Target, a thioesterase from Microbacteriaceae: MNSSRRPFATRWNDNDVFGHLNNTVYYTAMDTTITSWLITNGHFDIETSETLAFCVSSSCRFIEPASFPDTLEVVLRAGKVGTTSIVWALDLFRTSDGLQVAAGEFVHVFVGRDTKRPVPIPATLREAVEAELVG

Starting binder, a nanobody (VHH): EVQLVESGGGLVQAGGSLRLSCAASGRITSDYSMGWFRQAPGKERTFVARIYLRFGITYYADSVKGRFTISRDNAKNTVYLQMNSLKPEDTAIYYCAARDPSRGYRSKYYWGQGTQVTVSS

Modelled complex:
């Protein structure tokens, strides 16, 4: 299994008035998982990186409700790895019984910091994604 | 429609091992999860283990982590539960279950008829 797995602890105020996670919490969990993987693996530094990843689309299918105090696990994989873009695939599970609660997709386009025009994915990032996240 | 048939239950001494099998018939796609639940006398049915067929990702109830292993034969619609270091409190009817999470709130469990596991002191 080529993937990255990150725990996500839900919070008291993540629940909406109906007692379930607000749908925006799932996007936060997914976005944080992608960004954490990039930073932790040395592929992005907020102040110095010459190539930036911009999210150009994201989507989420909500499968089962979850609520505080559930713990989730966010599983990161890569789908299509293009020349200037990556399609990230994310699956979210409630850890107490393993029920899948959501499935999502983020599309990043890589751009030059100064130009904001699409540029090729940095080679070291492409190699890492293909080795660690593509099944 | 999906039908599930469990096998492998029986009587075993504490500390022993058993392997349960669940053969699925009907259409099961890679979107499904399969798993095991158990029901002790007078108790509600509780989660034991689950495997997601697309990724092979597994989850376990805290009470069985480290002792039970769920697995699947990639060539067959068969799921296994290897139960090691069995304890008397593992005594229950074990049910195989299958579920298509892609259906969201409309999804339901398909259940087997159950297989008895009895762990003696």
């Amino acid at each position: 299994m080529n993937s990255s797995r990150r725990p996500f602890a839900t919070r008291w105020n993540d629940n909406d008035v109906f007692g379930h996670l607000n749908n925006t919490v799932y996007y936060t969990a997914m976005d944080t998982t992608i960004t954490s993987w990039l930073i932790t693996n040395g592929h992005f530094d907020i102040e110095t990186s010459e190539t930036l990843a911009f999210c150009v689309s994201s989507s989420c299918r909500f499968i089962e409700p979850a609520s505080f105090p559930d713990t989730l696990e966010v599983v990161l994989r890569a789908g299509k790895v293009g020349t200037t873009s990556i399609v990230w695939a994310l699956d979210l599970f409630r850890t107490s019984d393993g029920l899948q609660v959501a499935a999502g997709e983020f599309v990043h386009v890589f751009v030059g910091r100064d130009t904001k025009r699409p540029v090729p994915i940095p080679a070291t990032l492409r190699e890492a994604v293909e080795a660690e996240l593509v099944g | 429609e999906v039908q599930l048939v469990e096998s492998g239950g029986g009587l075993v001494q504490a500390g022993g091992s058993l392997r349960l099998s669940c053969a699925a018939s009907g259409r099961i796609t890679s979107d499904y999860s399969m798993g095991w639940f158990r029901q002790a006398p007078g108790k509600e049915r509780t989660f034991v283990a689950r495997i997601y067929l697309r990724f092979g990702i597994t989850y376990y109830a805290d009470s069985v982590k480290g002792r039970f292993t769920i697995s699947r034969d990639n060539a067959k619609n068969t799921v296994y539960l290897q139960m090691n270091s069995l304890k008397p409190e593992d005594t229950a009817i074990y049910y195989c279950a299958a579920r298509d999470p892609s259906r969201g709130y409309r999804s339901k469990y398909y259940w087997g008829q159950g297989t008895q596991v009895t762990v003696s002191s």

The target site combines strand residues R5, R61, E73, V75, R77, D91 and F93 with loop residues M1, S3, I63, E64 and T95 through Q100. The binder's CDR2 initially lies across the patch around target F93, its framework F47 rests on target D97, and its CDR3 R99 forms a salt bridge with target E64. Numbering is sequential along each chain and follows no antibody scheme.

All structures and effects here come from computation, and none is measured. Each trial makes replacements in the reference, the best binder so far.

## Trial 1: position 101

What does P101->V in CDR3 do to the starting binder?

Result: It is predicted to bind worse. Binder P101 only grazes target R61, I63 and Q100, yet the valine variant has no reliable pose. Such faint contacts do not explain the loss.

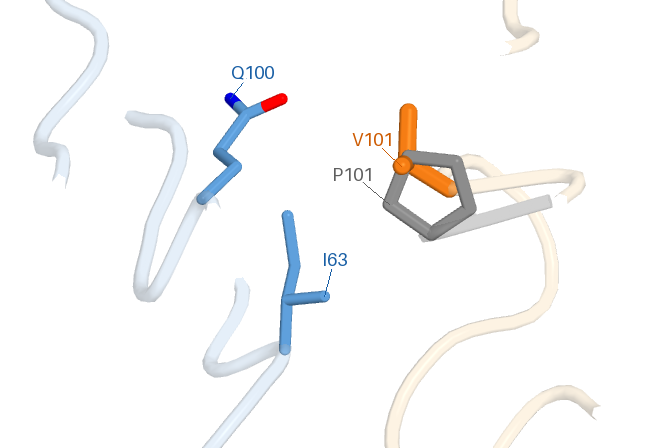
P101->V near target I63 and Q100, with the old side chain gray, the new one orange and target residues blue. The close-ups each come from a single predicted structure, whose polar contacts are dashed; the text counts only contacts that most of the models share.

## Trial 2: position 52

How does Y52->L in CDR2 fare?

Result: It far outperforms the start in silico and becomes the reference. The tyrosine packs against target F93, G98 and Q100 and hydrogen-bonds to the backbone of the latter two. Leucine keeps only F93. Meanwhile, binder F55 gains target S3, V75 and F93, while binder I57 loses V75 and F93, and binder Y59 loses F93. The smaller side chain may let F55 settle onto this hydrophobic patch, outweighing the lost hydrogen bonds.

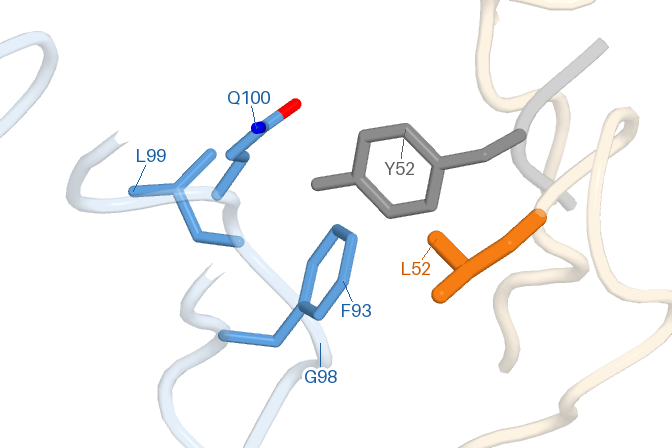
Y52->L beside target F93, G98, L99 and Q100.

## Trial 3: position 59

What happens with Y59->L in CDR2?

Result: The replacement is predicted to be very damaging and is dropped. Binder Y59 hydrogen-bonds to target E73 and lies against the loop at T95, D97 and G98. Leucine is shorter and has no hydroxyl to offer the carboxylate, which may be why no dependable pose emerges.

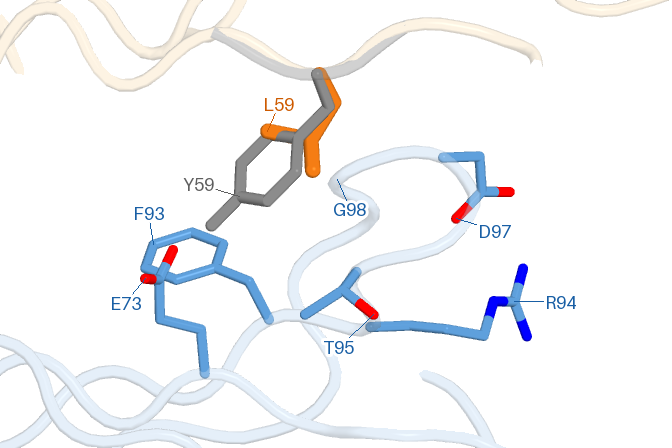
Y59->L laid onto the reference pose, near target E73, F93, T95, D97 and G98.

## Trial 4: position 59

And what about Y59->K?

Result: By the model, this variant is much less likely to bind, so tyrosine stays. Lysine could in principle pair with target E73 or D97, but the complex cannot be placed with confidence. A flexible charged chain apparently cannot substitute for a flat ring that covers the loop and holds a hydroxyl toward E73.

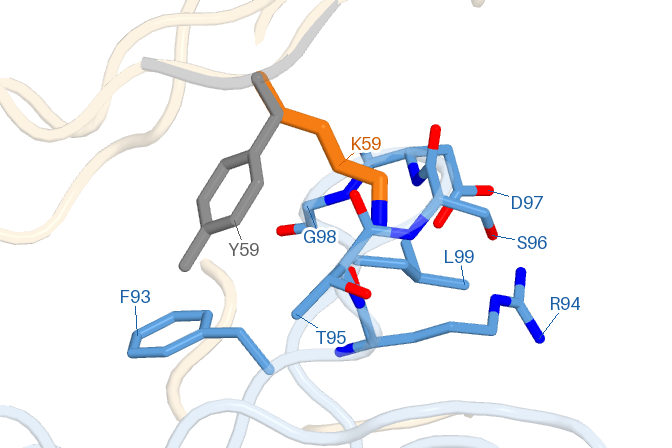
Y59->K laid onto the reference pose, beside target F93 through L99.

## Trial 5: positions 57, 102, 104 and 109

How does I57->L in CDR2 combine with S102->G, G104->L and Y109->H in CDR3?

Result: The combination underperforms in silico and is set aside. L57 keeps the packing on target R5, L104 only brushes the target, and H109 makes no lasting contact. The G102 backbone hydrogen-bonds to target R61 as binder P101 loses that bond. Binder Y105 and S107 gain contacts around target I63 and E64, but binder R50 and R99 lose packing on target L99 and E64, respectively. These exchanges point to no single cause.

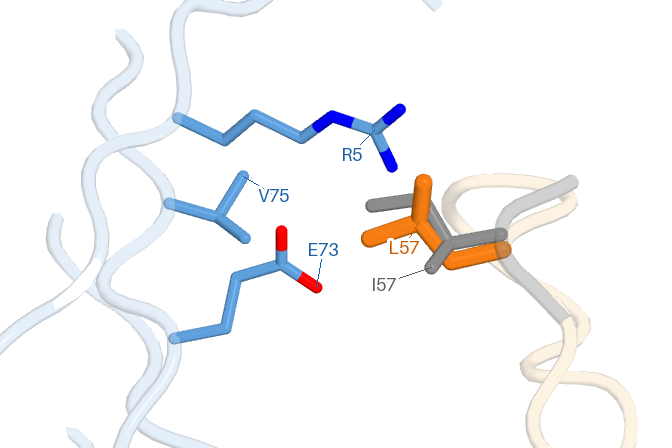
I57->L near target R5, E73 and V75.

## Trial 6: position 55

What is the effect of F55->Y in CDR2?

Result: It is predicted to be advantageous, and this variant becomes the reference. The ring keeps its packing against target M1, S3, V75, R77, D91 and F93, and the added hydroxyl hydrogen-bonds to R77 and D91. Tyrosine seems to suit a hydrophobic patch with a charged edge, since its hydroxyl can both accept a bond from arginine and donate one to aspartate.

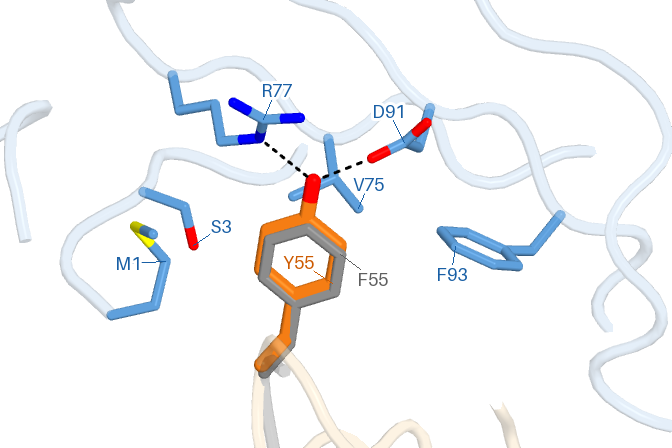
F55->Y among target M1, S3, V75, R77, D91 and F93.

## Trial 7: positions 31, 59, 102 and 109

What follows from D31->G in CDR1 together with Y59->L, S102->K and Y109->F?

Result: Predicted binding is far worse, and the reference stands. No trustworthy pose is found. Binder D31, S102 and Y109 only skim target Q100, R61 and L99, respectively, whereas Y59 supplies loop packing and the bond to target E73. Y59->L is the likeliest cause, given its effect alone in trial 3, though the others may contribute.

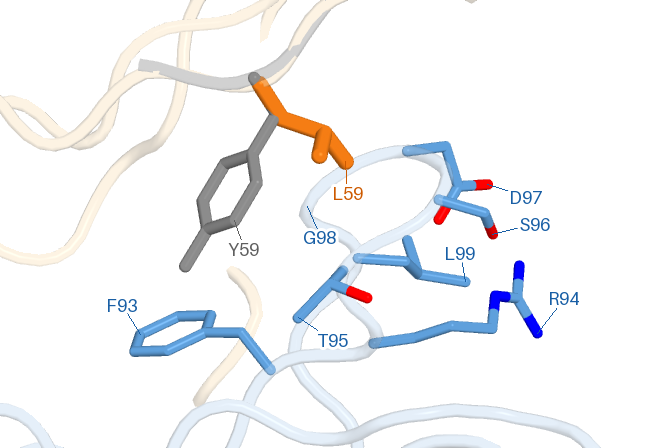
Y59->L laid onto the reference pose, alongside target F93 through L99.

## Trial 8: positions 55, 99, 101 and 102

How does the binder respond to Y55->S, R99->Y, P101->D and S102->D?

Result: The set is predicted to be very harmful and is not kept. The model finds no convincing pose. Serine removes the ring from the target F93 patch, tyrosine cannot reproduce binder R99's salt bridge with target E64, and the aspartates add negative charge to a loop that lies near E64. Any of these could matter.

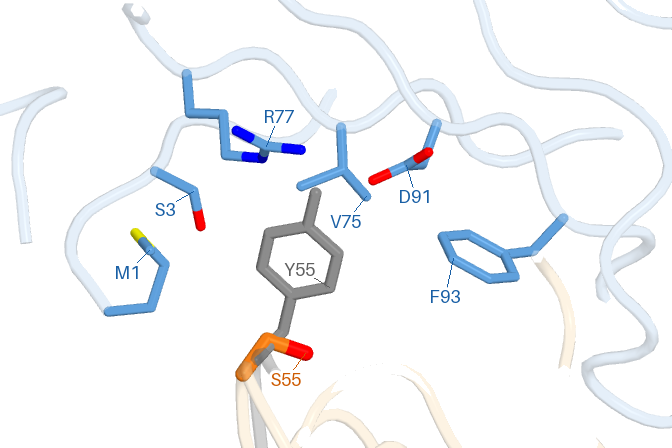
Y55->S laid onto the reference pose, among target M1, S3, V75, R77, D91 and F93.

## Trial 9: position 101

What does P101->V do in the present reference?

Result: It underperforms by a wide margin in silico, so proline stays. Here binder P101 packs against target I63 and Q100, and its backbone hydrogen-bonds to R61. Valine retains only Q100, and binder Y105 also loses I63. Proline's rigidity may help position this version of CDR3.

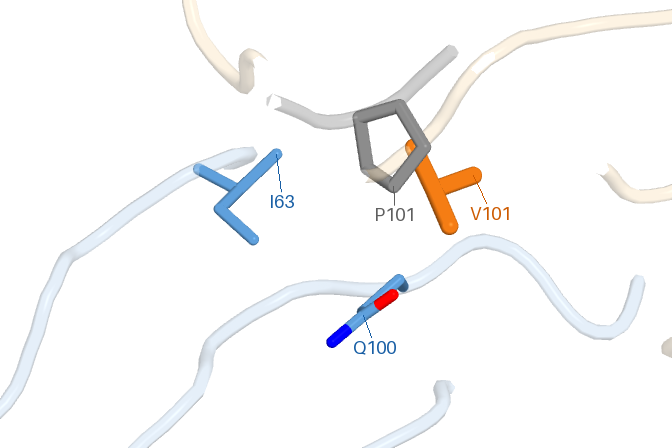
P101->V beside target I63 and Q100.

## Trial 10: position 55

How does Y55->E fare?

Result: The variant is much less likely to bind, by the model, and is discarded. It yields no reliable pose. Glutamate could pair with target R77, but it would also bring negative charge close to D91 and give up the ring's packing on V75 and F93.

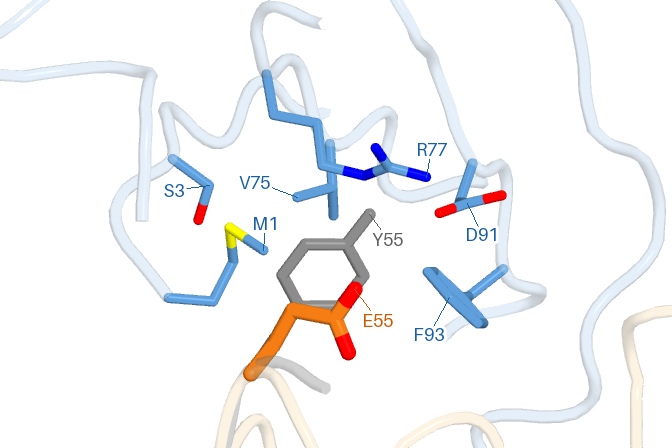
Y55->E laid onto the reference pose, near target V75, R77, D91 and F93.

## Trial 11: positions 52, 55, 105 and 109

What comes of L52->P and Y55->F with Y105->R and Y109->D?

Result: Together they are predicted to be highly damaging, and none is adopted. P52 still packs on target F93, but F55 loses target S3 and the hydrogen bonds to R77 and D91, undoing trial 6. R105 gives up the tyrosine's packing on target I63, E64 and P65, and D109 has no stable contact. The missing hydroxyl at 55 probably accounts for part of the loss.

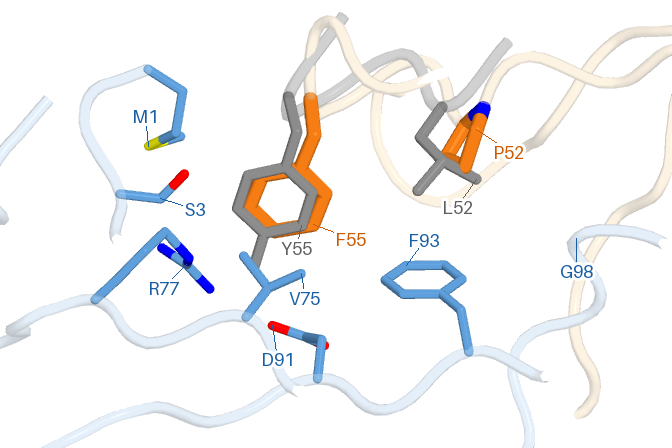
Y55->F and L52->P near target V75, R77, D91, F93 and G98.

## Trial 12: positions 31, 52, 59 and 105

What happens with D31->S, L52->F, Y59->H and Y105->K?

Result: This variant is predicted to bind far worse, leaving the reference unchanged. Its pose is uncertain. Phenylalanine restores a bulky ring at 52, histidine may be too short to reach target E73, and lysine removes the ring lying on target I63, E64 and P65. Earlier trials cast suspicion on 52 and 59, but neither replacement is isolated.

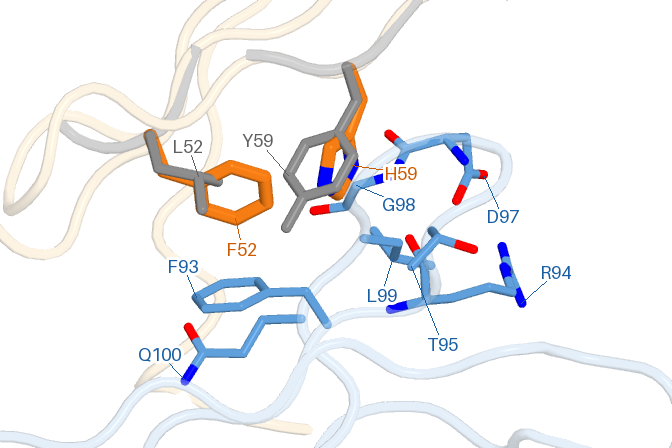
Y59->H and L52->F laid onto the reference pose, near target F93, T95, D97, G98 and Q100.

## Trial 13: position 107

What is the effect of S107->Y in CDR3?

Result: It is predicted to be tolerated, with no clear gain, so the reference stays. Serine and tyrosine alike only brush target E64, suggesting that this position has spare room but little to pack against.

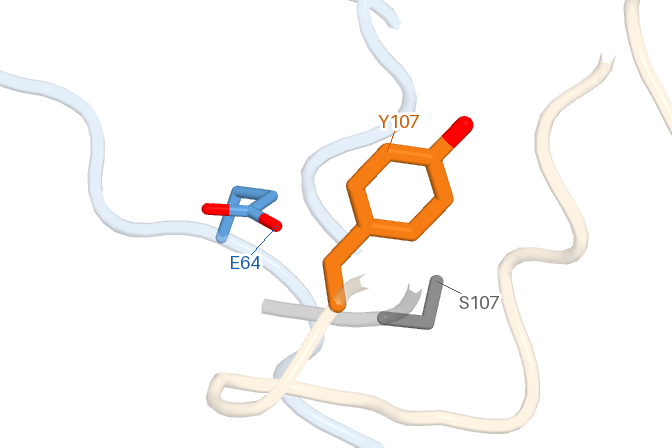
S107->Y near target E64.

## Trial 14: position 106

How does R106->G in CDR3 fare?

Result: It performs about the same in silico and is not adopted. Binder R106 makes a salt bridge with target E64 and a backbone-to-backbone hydrogen bond with I63, while glycine merely grazes both. These bonds seem to add little overall, perhaps because binder R99 also pairs with E64.

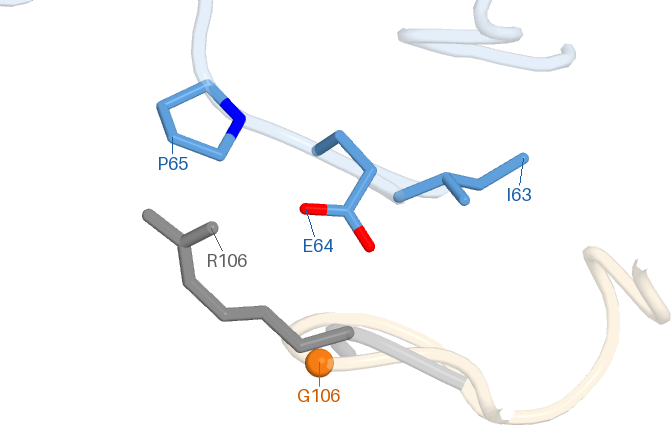
R106->G beside target I63, E64 and P65.

## Trial 15: position 55

What does Y55->N do?

Result: The model predicts much worse binding, and tyrosine is retained. No credible pose is obtained. Asparagine can form hydrogen bonds, but it is probably too small to cover target V75 and F93 while reaching R77 and D91.

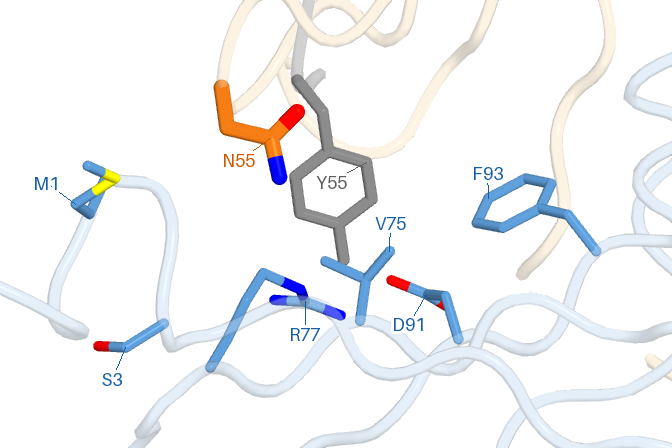
Y55->N laid onto the reference pose, near target V75, R77, D91 and F93.

## Trial 16: positions 52, 54, 102 and 105

How do L52->I, R54->S, S102->T and Y105->S work together?

Result: They are predicted to be harmless but no real help, so the reference stands. I52 keeps the packing on target F93. S54 gives up packing on target M1 and R77 but removes a positive charge close to R77. T102 has no lasting contact, and S105 only skims target E64. Binder Y59 gains packing on target E73 and F93 while losing D97, and binder P101 loses its bond to target R61. Gains and losses may cancel.

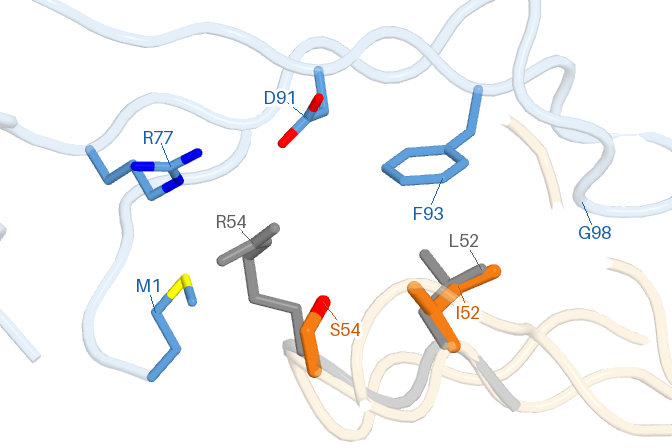
R54->S and L52->I near target M1, R77, D91, F93 and G98.

## Trial 17: position 107

What happens with S107->E?

Result: Predicted binding is essentially unchanged, and serine stays. Glutamate, like serine, has only marginal contact with target E64, while binder R106 gains packing there. The like charges presumably stay far enough apart to matter little.

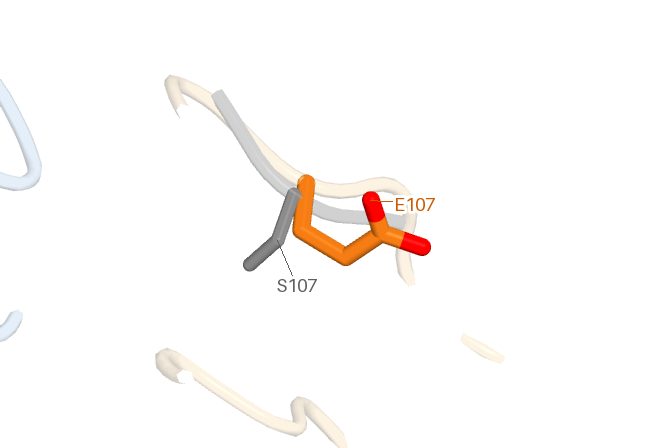
S107->E, with no target residue close enough to be drawn.

## Trial 18: positions 52, 101, 106 and 109

What comes of L52->I, P101->V, R106->G and Y109->D?

Result: The combination is predicted to be helpful and becomes the reference. I52 packs on target F93, and V101 now keeps proline's contacts with target R61, I63 and Q100. G106 gives up the arginine's bonds to target I63 and E64, and D109 has no stable contact. New hydrogen bonds join the binder R103 backbone to target R61 and binder S107 to target E64. Binder Y59 trades target D97 for F93, while binder R99 and Y105 lose some packing.

Since P101->V alone is predicted to be harmful, its effect evidently depends on the other replacements. Glycine at 106 may let the loop accommodate valine, but no replacement can be credited individually.

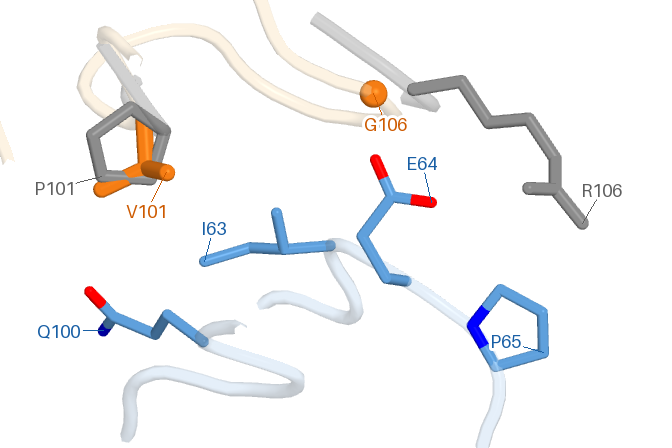
P101->V and R106->G beside target I63, E64, P65 and Q100.

## The overall best design

The design from trial 18 is the best overall: EVQLVESGGGLVQAGGSLRLSCAASGRITSDYSMGWFRQAPGKERTFVARIILRYGITYYADSVKGRFTISRDNAKNTVYLQMNSLKPEDTAIYYCAARDVSRGYGSKDYWGQGTQVTVSS

It differs from the start by Y52->I, F55->Y, P101->V, R106->G and Y109->D. It is predicted to bind far better than the start, with a confidently modelled interface.

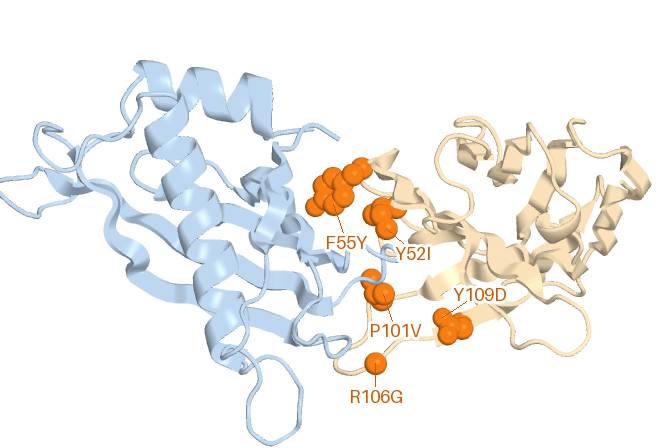
The final complex, with the target pale blue, the binder pale orange and side chains that differ from the start as orange spheres.

## What this target wants

The predictions favor an interface carried by CDR2. Binder position 55 does best with tyrosine, whose ring covers target V75 and F93 while its hydroxyl bonds to R77 and D91. Position 59 also favors tyrosine, which lies on the target's T95 to G98 loop and reaches E73. Position 52 suits a medium aliphatic side chain, leucine or isoleucine, against target F93. Binder F47 and R50 support this core at target D97, though neither is varied.

CDR3 adds binder R99's salt bridge to target E64 and backbone bonds to target R61. Binder position 107 accepts varied side chains, and 106 can do without arginine.

The predictions argue against small or acidic residues at binder position 55, giving up tyrosine at 59, a bulky ring at 52, and valine at 101 without accompanying changes.